Student: How does a small helical protein grip a surface of bulky aromatic rings mixed with polar and charged groups? The target is a DUF1353 domain-containing protein from a Verrucomicrobiota bacterium, and the binder is a 70-residue minibinder.

Target: MSDQFLNELNLWCLSRQEAIAATGNANSPYFKLITPLQYRSTLLGGIIEVPKDFLSDLGSIPRTVWWWLSPDDYDISYPSVVHDYIYKQKGDLSAQQLPQKRVNRETADRVLREAMAAVGASGFRQTVVYNAVRTFGPRW

Starting binder: MRLPPSVDPEEFARAMAEAKRRLASYVREVQRSGSREALRALFRALRREAEKMADRFPELRLYFLGPAGV

The predicted pose of the binder on its target:
Amino acid sequence: MSDQFLNELNLWCLSRQEAIAATGNANSPYFKLITPLQYRSTLLGGIIEVPKDFLSDLGSIPRTVWWWLSPDDYDISYPSVVHDYIYKQKGDLSAQQLPQKRVNRETADRVLREAMAAVGASGFRQTVVYNAVRTFGPRW
Amino acid sequence: MRLPPSVDPEEFARAMAEAKRRLASYVREVQRSGSREALRALFRALRREAEKMADRFPELRLYFLGPAGV
């Protein structure tokens, strides 16, 4: 088990009505963090904290890869929350206690790969997911 | 994953296993070559298998293809 994730991921799956109320238009399921998720990243030079109440659709990773990897697979679920957070911030990490105040998309994707390694994902799964987000991830 | 009541869990598990078996050669080629071409072929195969699953289990279309699967 990885010691780079300092706490457990705790998500509340929003109902469709809750997702609409929170986002204004929900074309996909949304999950809310009920406790913060803290990840110690060598690449970022410190701990990144995904805050409580962060709303994630886990949409930074393409669905066509997710179905194959399964959302119940822990070697992608924890890393995907961190990755989705960086994407939703468009790389702005100035609210974090990190030396890099802004990162680009490639760095965010490298953090995803790093976090997958930290939770024990195979090198193959790391490579596939990294290339999927490099190829299909939304630009910002 | 929680399945809709209309989806037989055993049929779903068998269909998933069949899809993963058809993907196995693409997986091996990426592992052997590491090439960009092998990765693109795997991604096309993943899309094809997702479409087959969505056709077989229409209640799960969003799960396999996402909201933009129009």

Tutor: It has to shield greasy surfaces from water without stranding polar groups. All structures and outcomes here are computed predictions, not measurements. At the start, binder helix 1 lies against the target's Trp67, Trp68 and Phe124. Helix 2 meets both tryptophans and the target's Val65, Asn131, Ala132 and Phe136, while helix 3 reaches its Arg63 and Trp67. Each design is made from the best so far, which we call the template.

Student: What happens with L39M/L42F?

Tutor: It comes out far ahead in the prediction and becomes the template. Both swaps sit in helix 2. Met39 keeps the leucine's contact with target Asn131 and adds Val128. Leu42 only grazes target Phe124 and Val128, whereas Phe42 rests against Trp68 and Val128. A flexible methionine and a broad ring probably fill this hydrophobic patch better, though their contributions cannot be separated.

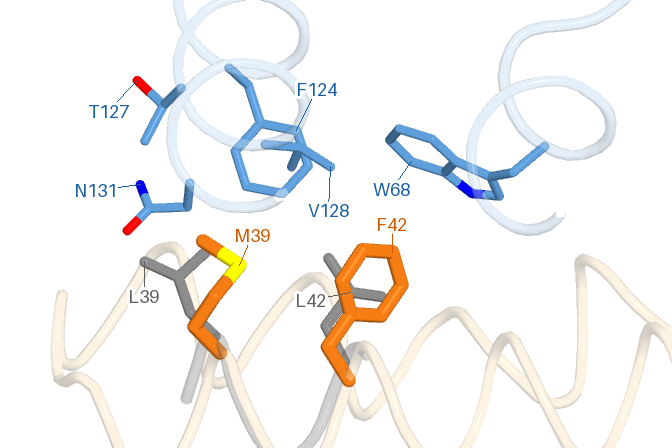
L39M/L42F, with old side chains in gray, new ones in orange, and target residues including Trp68, Val128 and Asn131 in blue. In every panel, a dashed line is a polar contact in that particular model; the discussion ignores those that don't recur across predictions.

Student: And E49D/L62A?

Tutor: That design comes out behind, so the template stays. In helix 2, Asp49 touches target Trp67 just as the glutamate does. In helix 3, position 62 only brushes target Arg63 either way. Both side chains get shorter, but the contacts don't explain the setback.

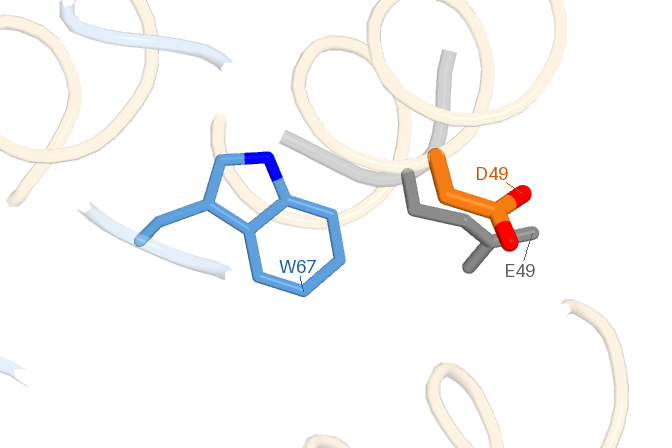
E49D beside target Trp67.

Student: How about V27T/V30L, in helix 1?

Tutor: The prediction puts it behind. Both positions still lean on target Phe124, but contacts shift elsewhere. Binder Phe43 gains target Val128 and binder Leu46 gains target Thr64, while binder Met39, Tyr63 and Pro67 lose their packing against target Val128, Arg63 and Asn27, respectively. The added hydroxyl or the larger leucine may nudge the binder into a poorer fit.

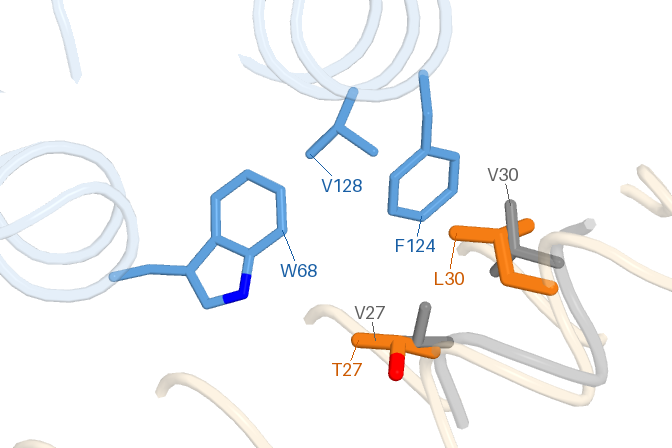
V27T/V30L with target Trp68, Phe124 and Val128.

Student: What does Y63R do?

Tutor: It comes out far behind. In the template, Tyr63 of helix 3 lies against target Arg63 and Trp67 and makes a backbone hydrogen bond to that arginine. The variant cannot be placed reliably on the target. Trading an aromatic ring for a positive charge near another positive charge is a plausible cause.

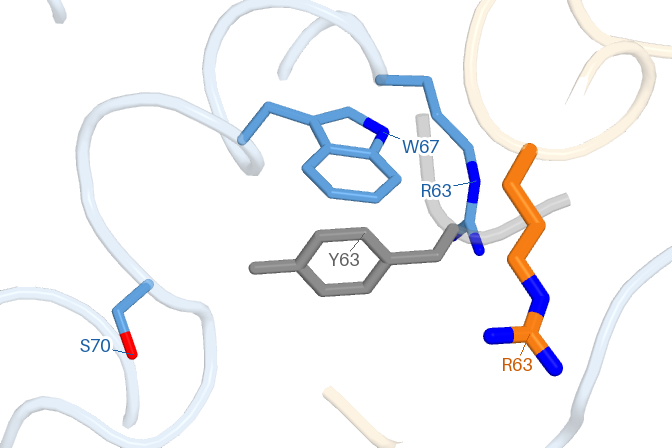
The binder's Y63R swap near target Arg63, Trp67 and Ser70.

Student: What about F42Y/L46F?

Tutor: This pair also lands far behind, with no dependable binding arrangement. In the template's helix 2, Phe42 contacts target Trp68 and Val128, and Leu46 nestles against Trp67 and Trp68. A hydroxyl at 42 might be buried without a partner, or a ring at 46 might crowd the tryptophans.

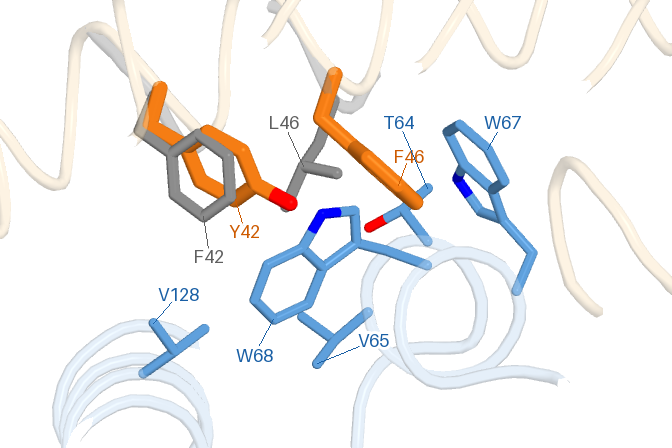
F42Y/L46F laid onto the template's pose, with target Trp67, Trp68 and Val128.

Student: How does L23A/F43Q fare?

Tutor: It falls far behind in the prediction, and its position on the target is uncertain. Leu23 of helix 1 normally covers part of target Trp67, and Phe43 of helix 2 spans target Asn131, Ala132 and Phe136. Shrinking one and making the other polar likely removes hydrophobic support from both helices, though either swap might suffice.

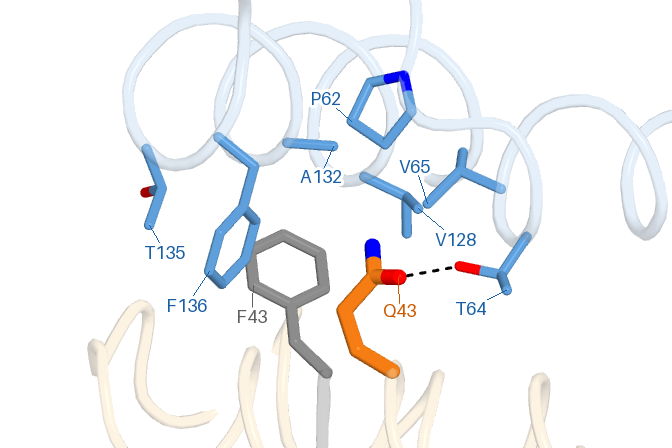
F43Q among target residues including Val65, Ala132 and Phe136.

Student: And V27E on its own?

Tutor: It comes out ahead and is carried forward. Val27 touches target Phe124; Glu27 keeps that contact, lies along target Trp68 and hydrogen-bonds to it. Glutamate may suit this spot because its carbon stem can rest on rings while its tip accepts a bond from the indole NH. Elsewhere, binder Lys20 gains target Trp67 and binder Leu46 gains target Thr64, although binder Tyr63 loses its hold on target Arg63.

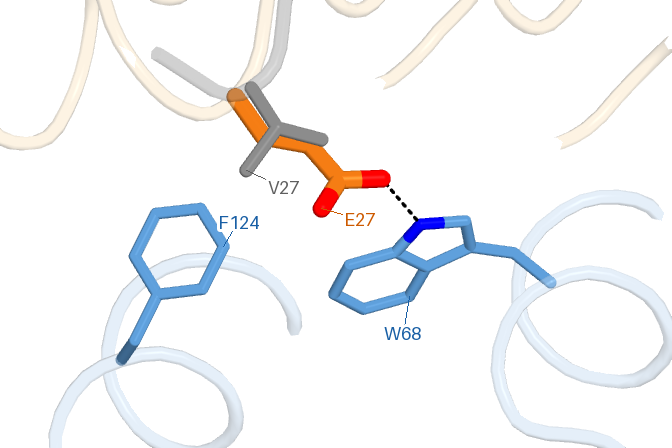
V27E with target Trp68 and Phe124.

Student: What comes of F64V?

Tutor: It comes out behind the new template and is set aside. In helix 3, valine still meets target Trp67, as phenylalanine does, but binder Lys20 loses that tryptophan and binder Pro67 loses target Ser28. The smaller side chain may change how this template settles onto the site.

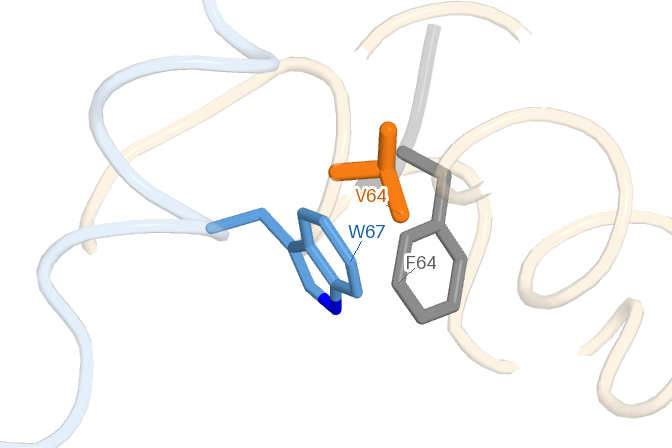
F64V beside target Trp67.

Student: And M39V/G66E?

Tutor: The prediction leaves it far behind, without a trustworthy complex. Short, branched valine may fail to bridge target Val128 and Asn131 as Met39 does. Gly66, in a binder loop, hardly reaches target Arg63, but replacing a glycine restricts the backbone, so that swap could also be responsible.

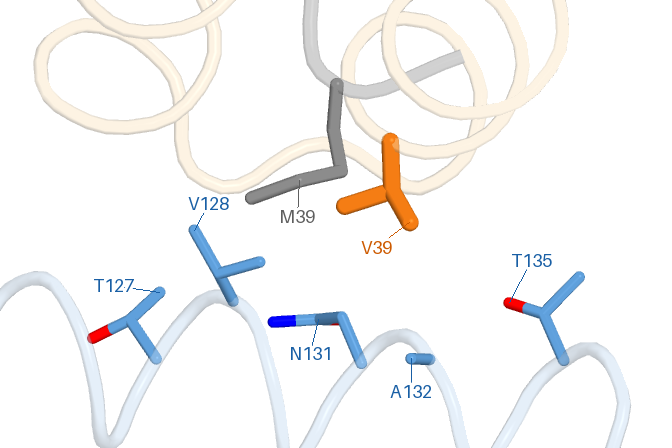
M39V with target residues including Val128 and Asn131.

Student: What about M39Q/L46F?

Tutor: Far behind again, and no reliable placement emerges. Glutamine brings a polar amide to where Met39 meets target Val128 and Asn131. Phenylalanine adds bulk where Leu46 fits among target Thr64, Trp67 and Trp68. Both designs containing L46F fare badly, which suggests limited room, but neither tests it alone.

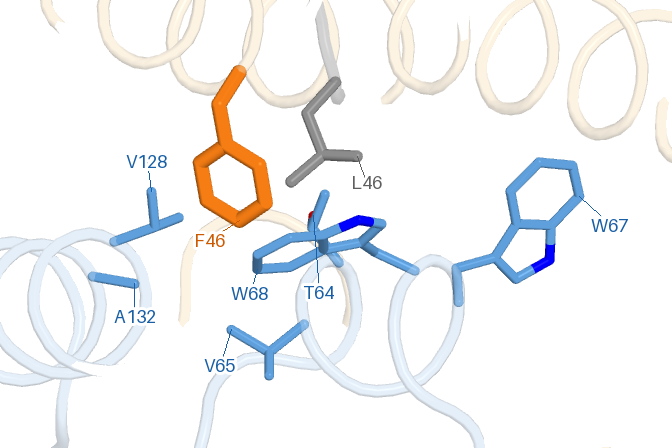
L46F with target residues including Thr64, Trp67 and Trp68.

Student: How does A50M/L62V compare?

Tutor: It comes out far behind, too uncertain in position for new contacts to be read. In the template, Ala50 of helix 2 sits against target Trp67, and Leu62 touches target Pro29. Methionine may be too large for the alanine's space, or valine, a poorer helix former, may unsettle helix 3.

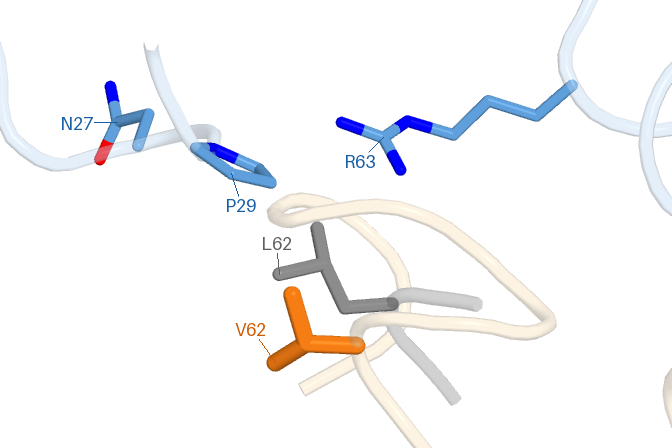
L62V near target Asn27, Pro29 and Arg63.

Student: And E27R/F64M?

Tutor: This design ends up far behind in the prediction. Binder Arg27 keeps target Phe124 but gives up the glutamate's packing and hydrogen bond with Trp68. Met64 still touches target Trp67, while several surrounding contacts rearrange. Arginine's side chain cannot accept the indole's hydrogen bond, a likely cost, although the second swap clouds the attribution.

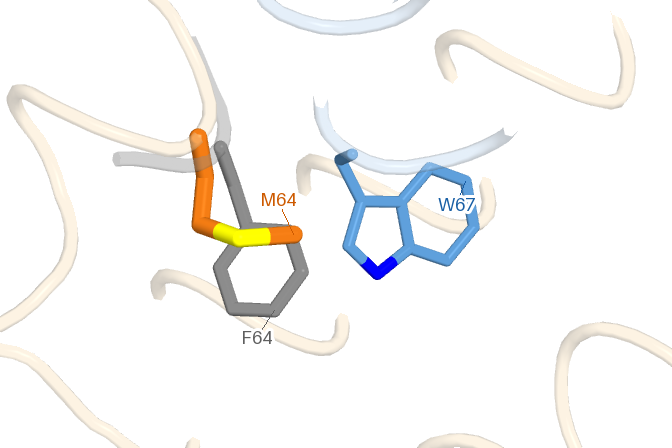
F64M beside target Trp67.

Student: What does Y63R do in the template that carries Glu27?

Tutor: It comes out behind, so tyrosine stays. The new arginine loses the ring's contact with target Trp67 and merely skims target Arg63. Binder Lys20 and Pro67 also part from target Trp67 and Ser28, respectively. Setbacks in two templates suggest that a ring suits this position better than a positive charge.

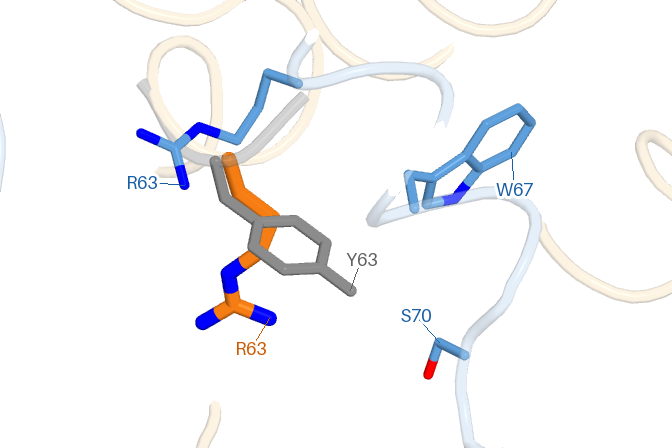
The binder's Y63R swap with target Arg63, Trp67 and Ser70.

Student: And L62Y, next door?

Tutor: It comes out about level in the prediction, and the template keeps leucine. Tyrosine retains target Pro29 and adds Ser28 in the same loop. Touching more of the target does not necessarily improve a design.

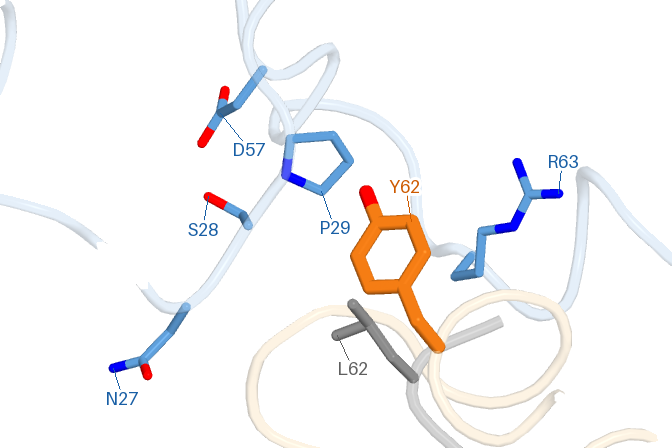
L62Y with target residues including Ser28 and Pro29.

Student: What happens with M16T/F64V?

Tutor: The pair comes out ahead and becomes the template. Thr16 in helix 1 and Val64 both keep contact with target Trp67, and Val64 now makes a hydrogen bond from backbone to backbone with target Thr64. Binder Ala50 gains target Thr64, binder Met53 gains target Trp67, and binder Lys20 trades Trp67 for a hydrogen bond to the backbone of target Trp68.

Since F64V alone comes out behind, M16T makes the difference in this setting, though it is never tried by itself. Perhaps two smaller side chains let the binder settle closer around the tryptophan.

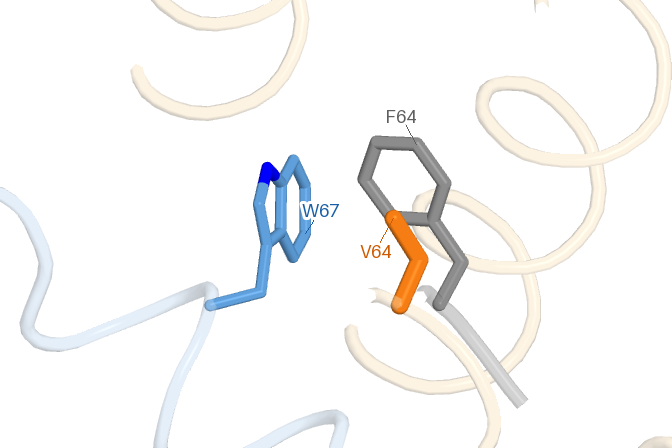
F64V with target Trp67.

Student: How about K20M?

Tutor: The prediction puts it ahead, and it joins the template. In helix 1, Lys20 touches target Trp68 and hydrogen-bonds to the backbone at Trp68 and Ser70. Methionine gives up those bonds but lies against both Trp67 and Trp68. Binder Glu27 also gains a salt bridge to target Arg125. An uncharged chain is probably easier to bury against these rings, and the new charge pair may help too.

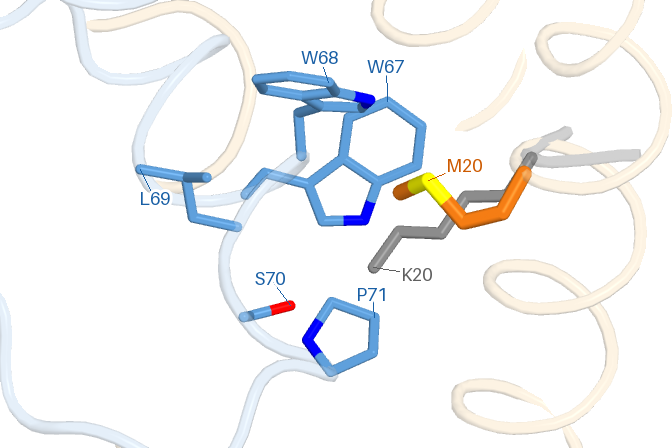
K20M with target residues including Trp67, Trp68 and Ser70.

Student: And E27V, restoring the starting residue?

Tutor: It comes out far behind, so glutamate stays. Valine retains target Phe124 but loses the packing and hydrogen bond with Trp68 and the salt bridge with Arg125. Binder Phe42 also slips off target Val128. This single swap supports the idea that glutamate's reach and polar tip matter here.

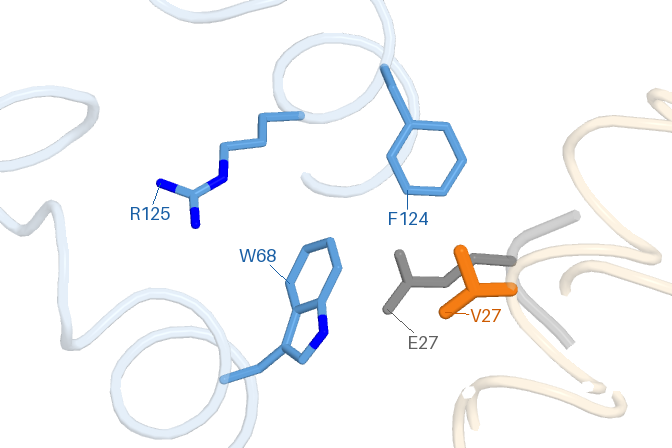
E27V with target Trp68, Phe124 and Arg125.

Student: Which design is best overall?

Tutor: The one carrying M16T/K20M/V27E/L39M/L42F/F64V. It comes out far ahead of the start, with a confidently predicted interface.

Final binder: MRLPPSVDPEEFARATAEAMRRLASYEREVQRSGSREAMRAFFRALRREAEKMADRFPELRLYVLGPAGV

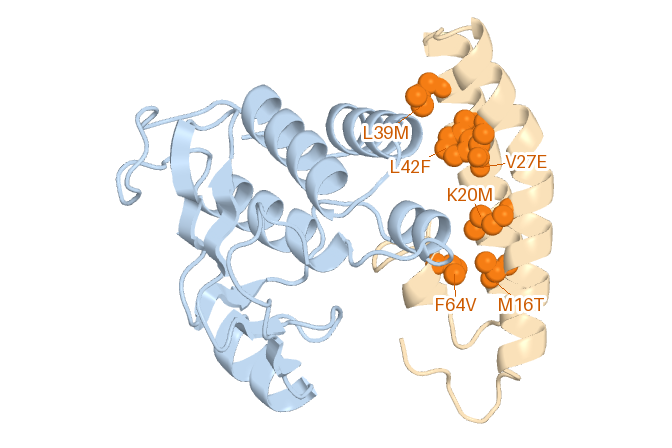
The final complex, with the target in pale blue, the binder in pale orange and the side chains that differ from the start as orange spheres.

Student: So what does this target want from a binder?

Tutor: The predictions favor a close, mostly hydrophobic wrap around target Trp67 and Trp68. Binder Met20 and Leu46 touch both rings, Phe42 covers Trp68, and Ala50, Met53 and Tyr63 help surround Trp67. The smaller Thr16 and Val64 are favored together, with modelled hydrogen bonds to target Trp67 and the backbone of target Thr64, respectively. On the target helix bearing Val128 and Asn131, a flexible nonpolar chain at binder position 39 and phenylalanines at 42 and 43 provide the cover.

The clearest polar preference is glutamate at binder position 27, which reaches target Trp68, Phe124 and Arg125 at once. The predictions disfavor valine there and arginine at binder position 63. With less certainty, because those swaps come in pairs, they also argue against extra bulk at 46 and 50, added polarity at 39, 42 and 43, and shorter side chains at 23 and 39.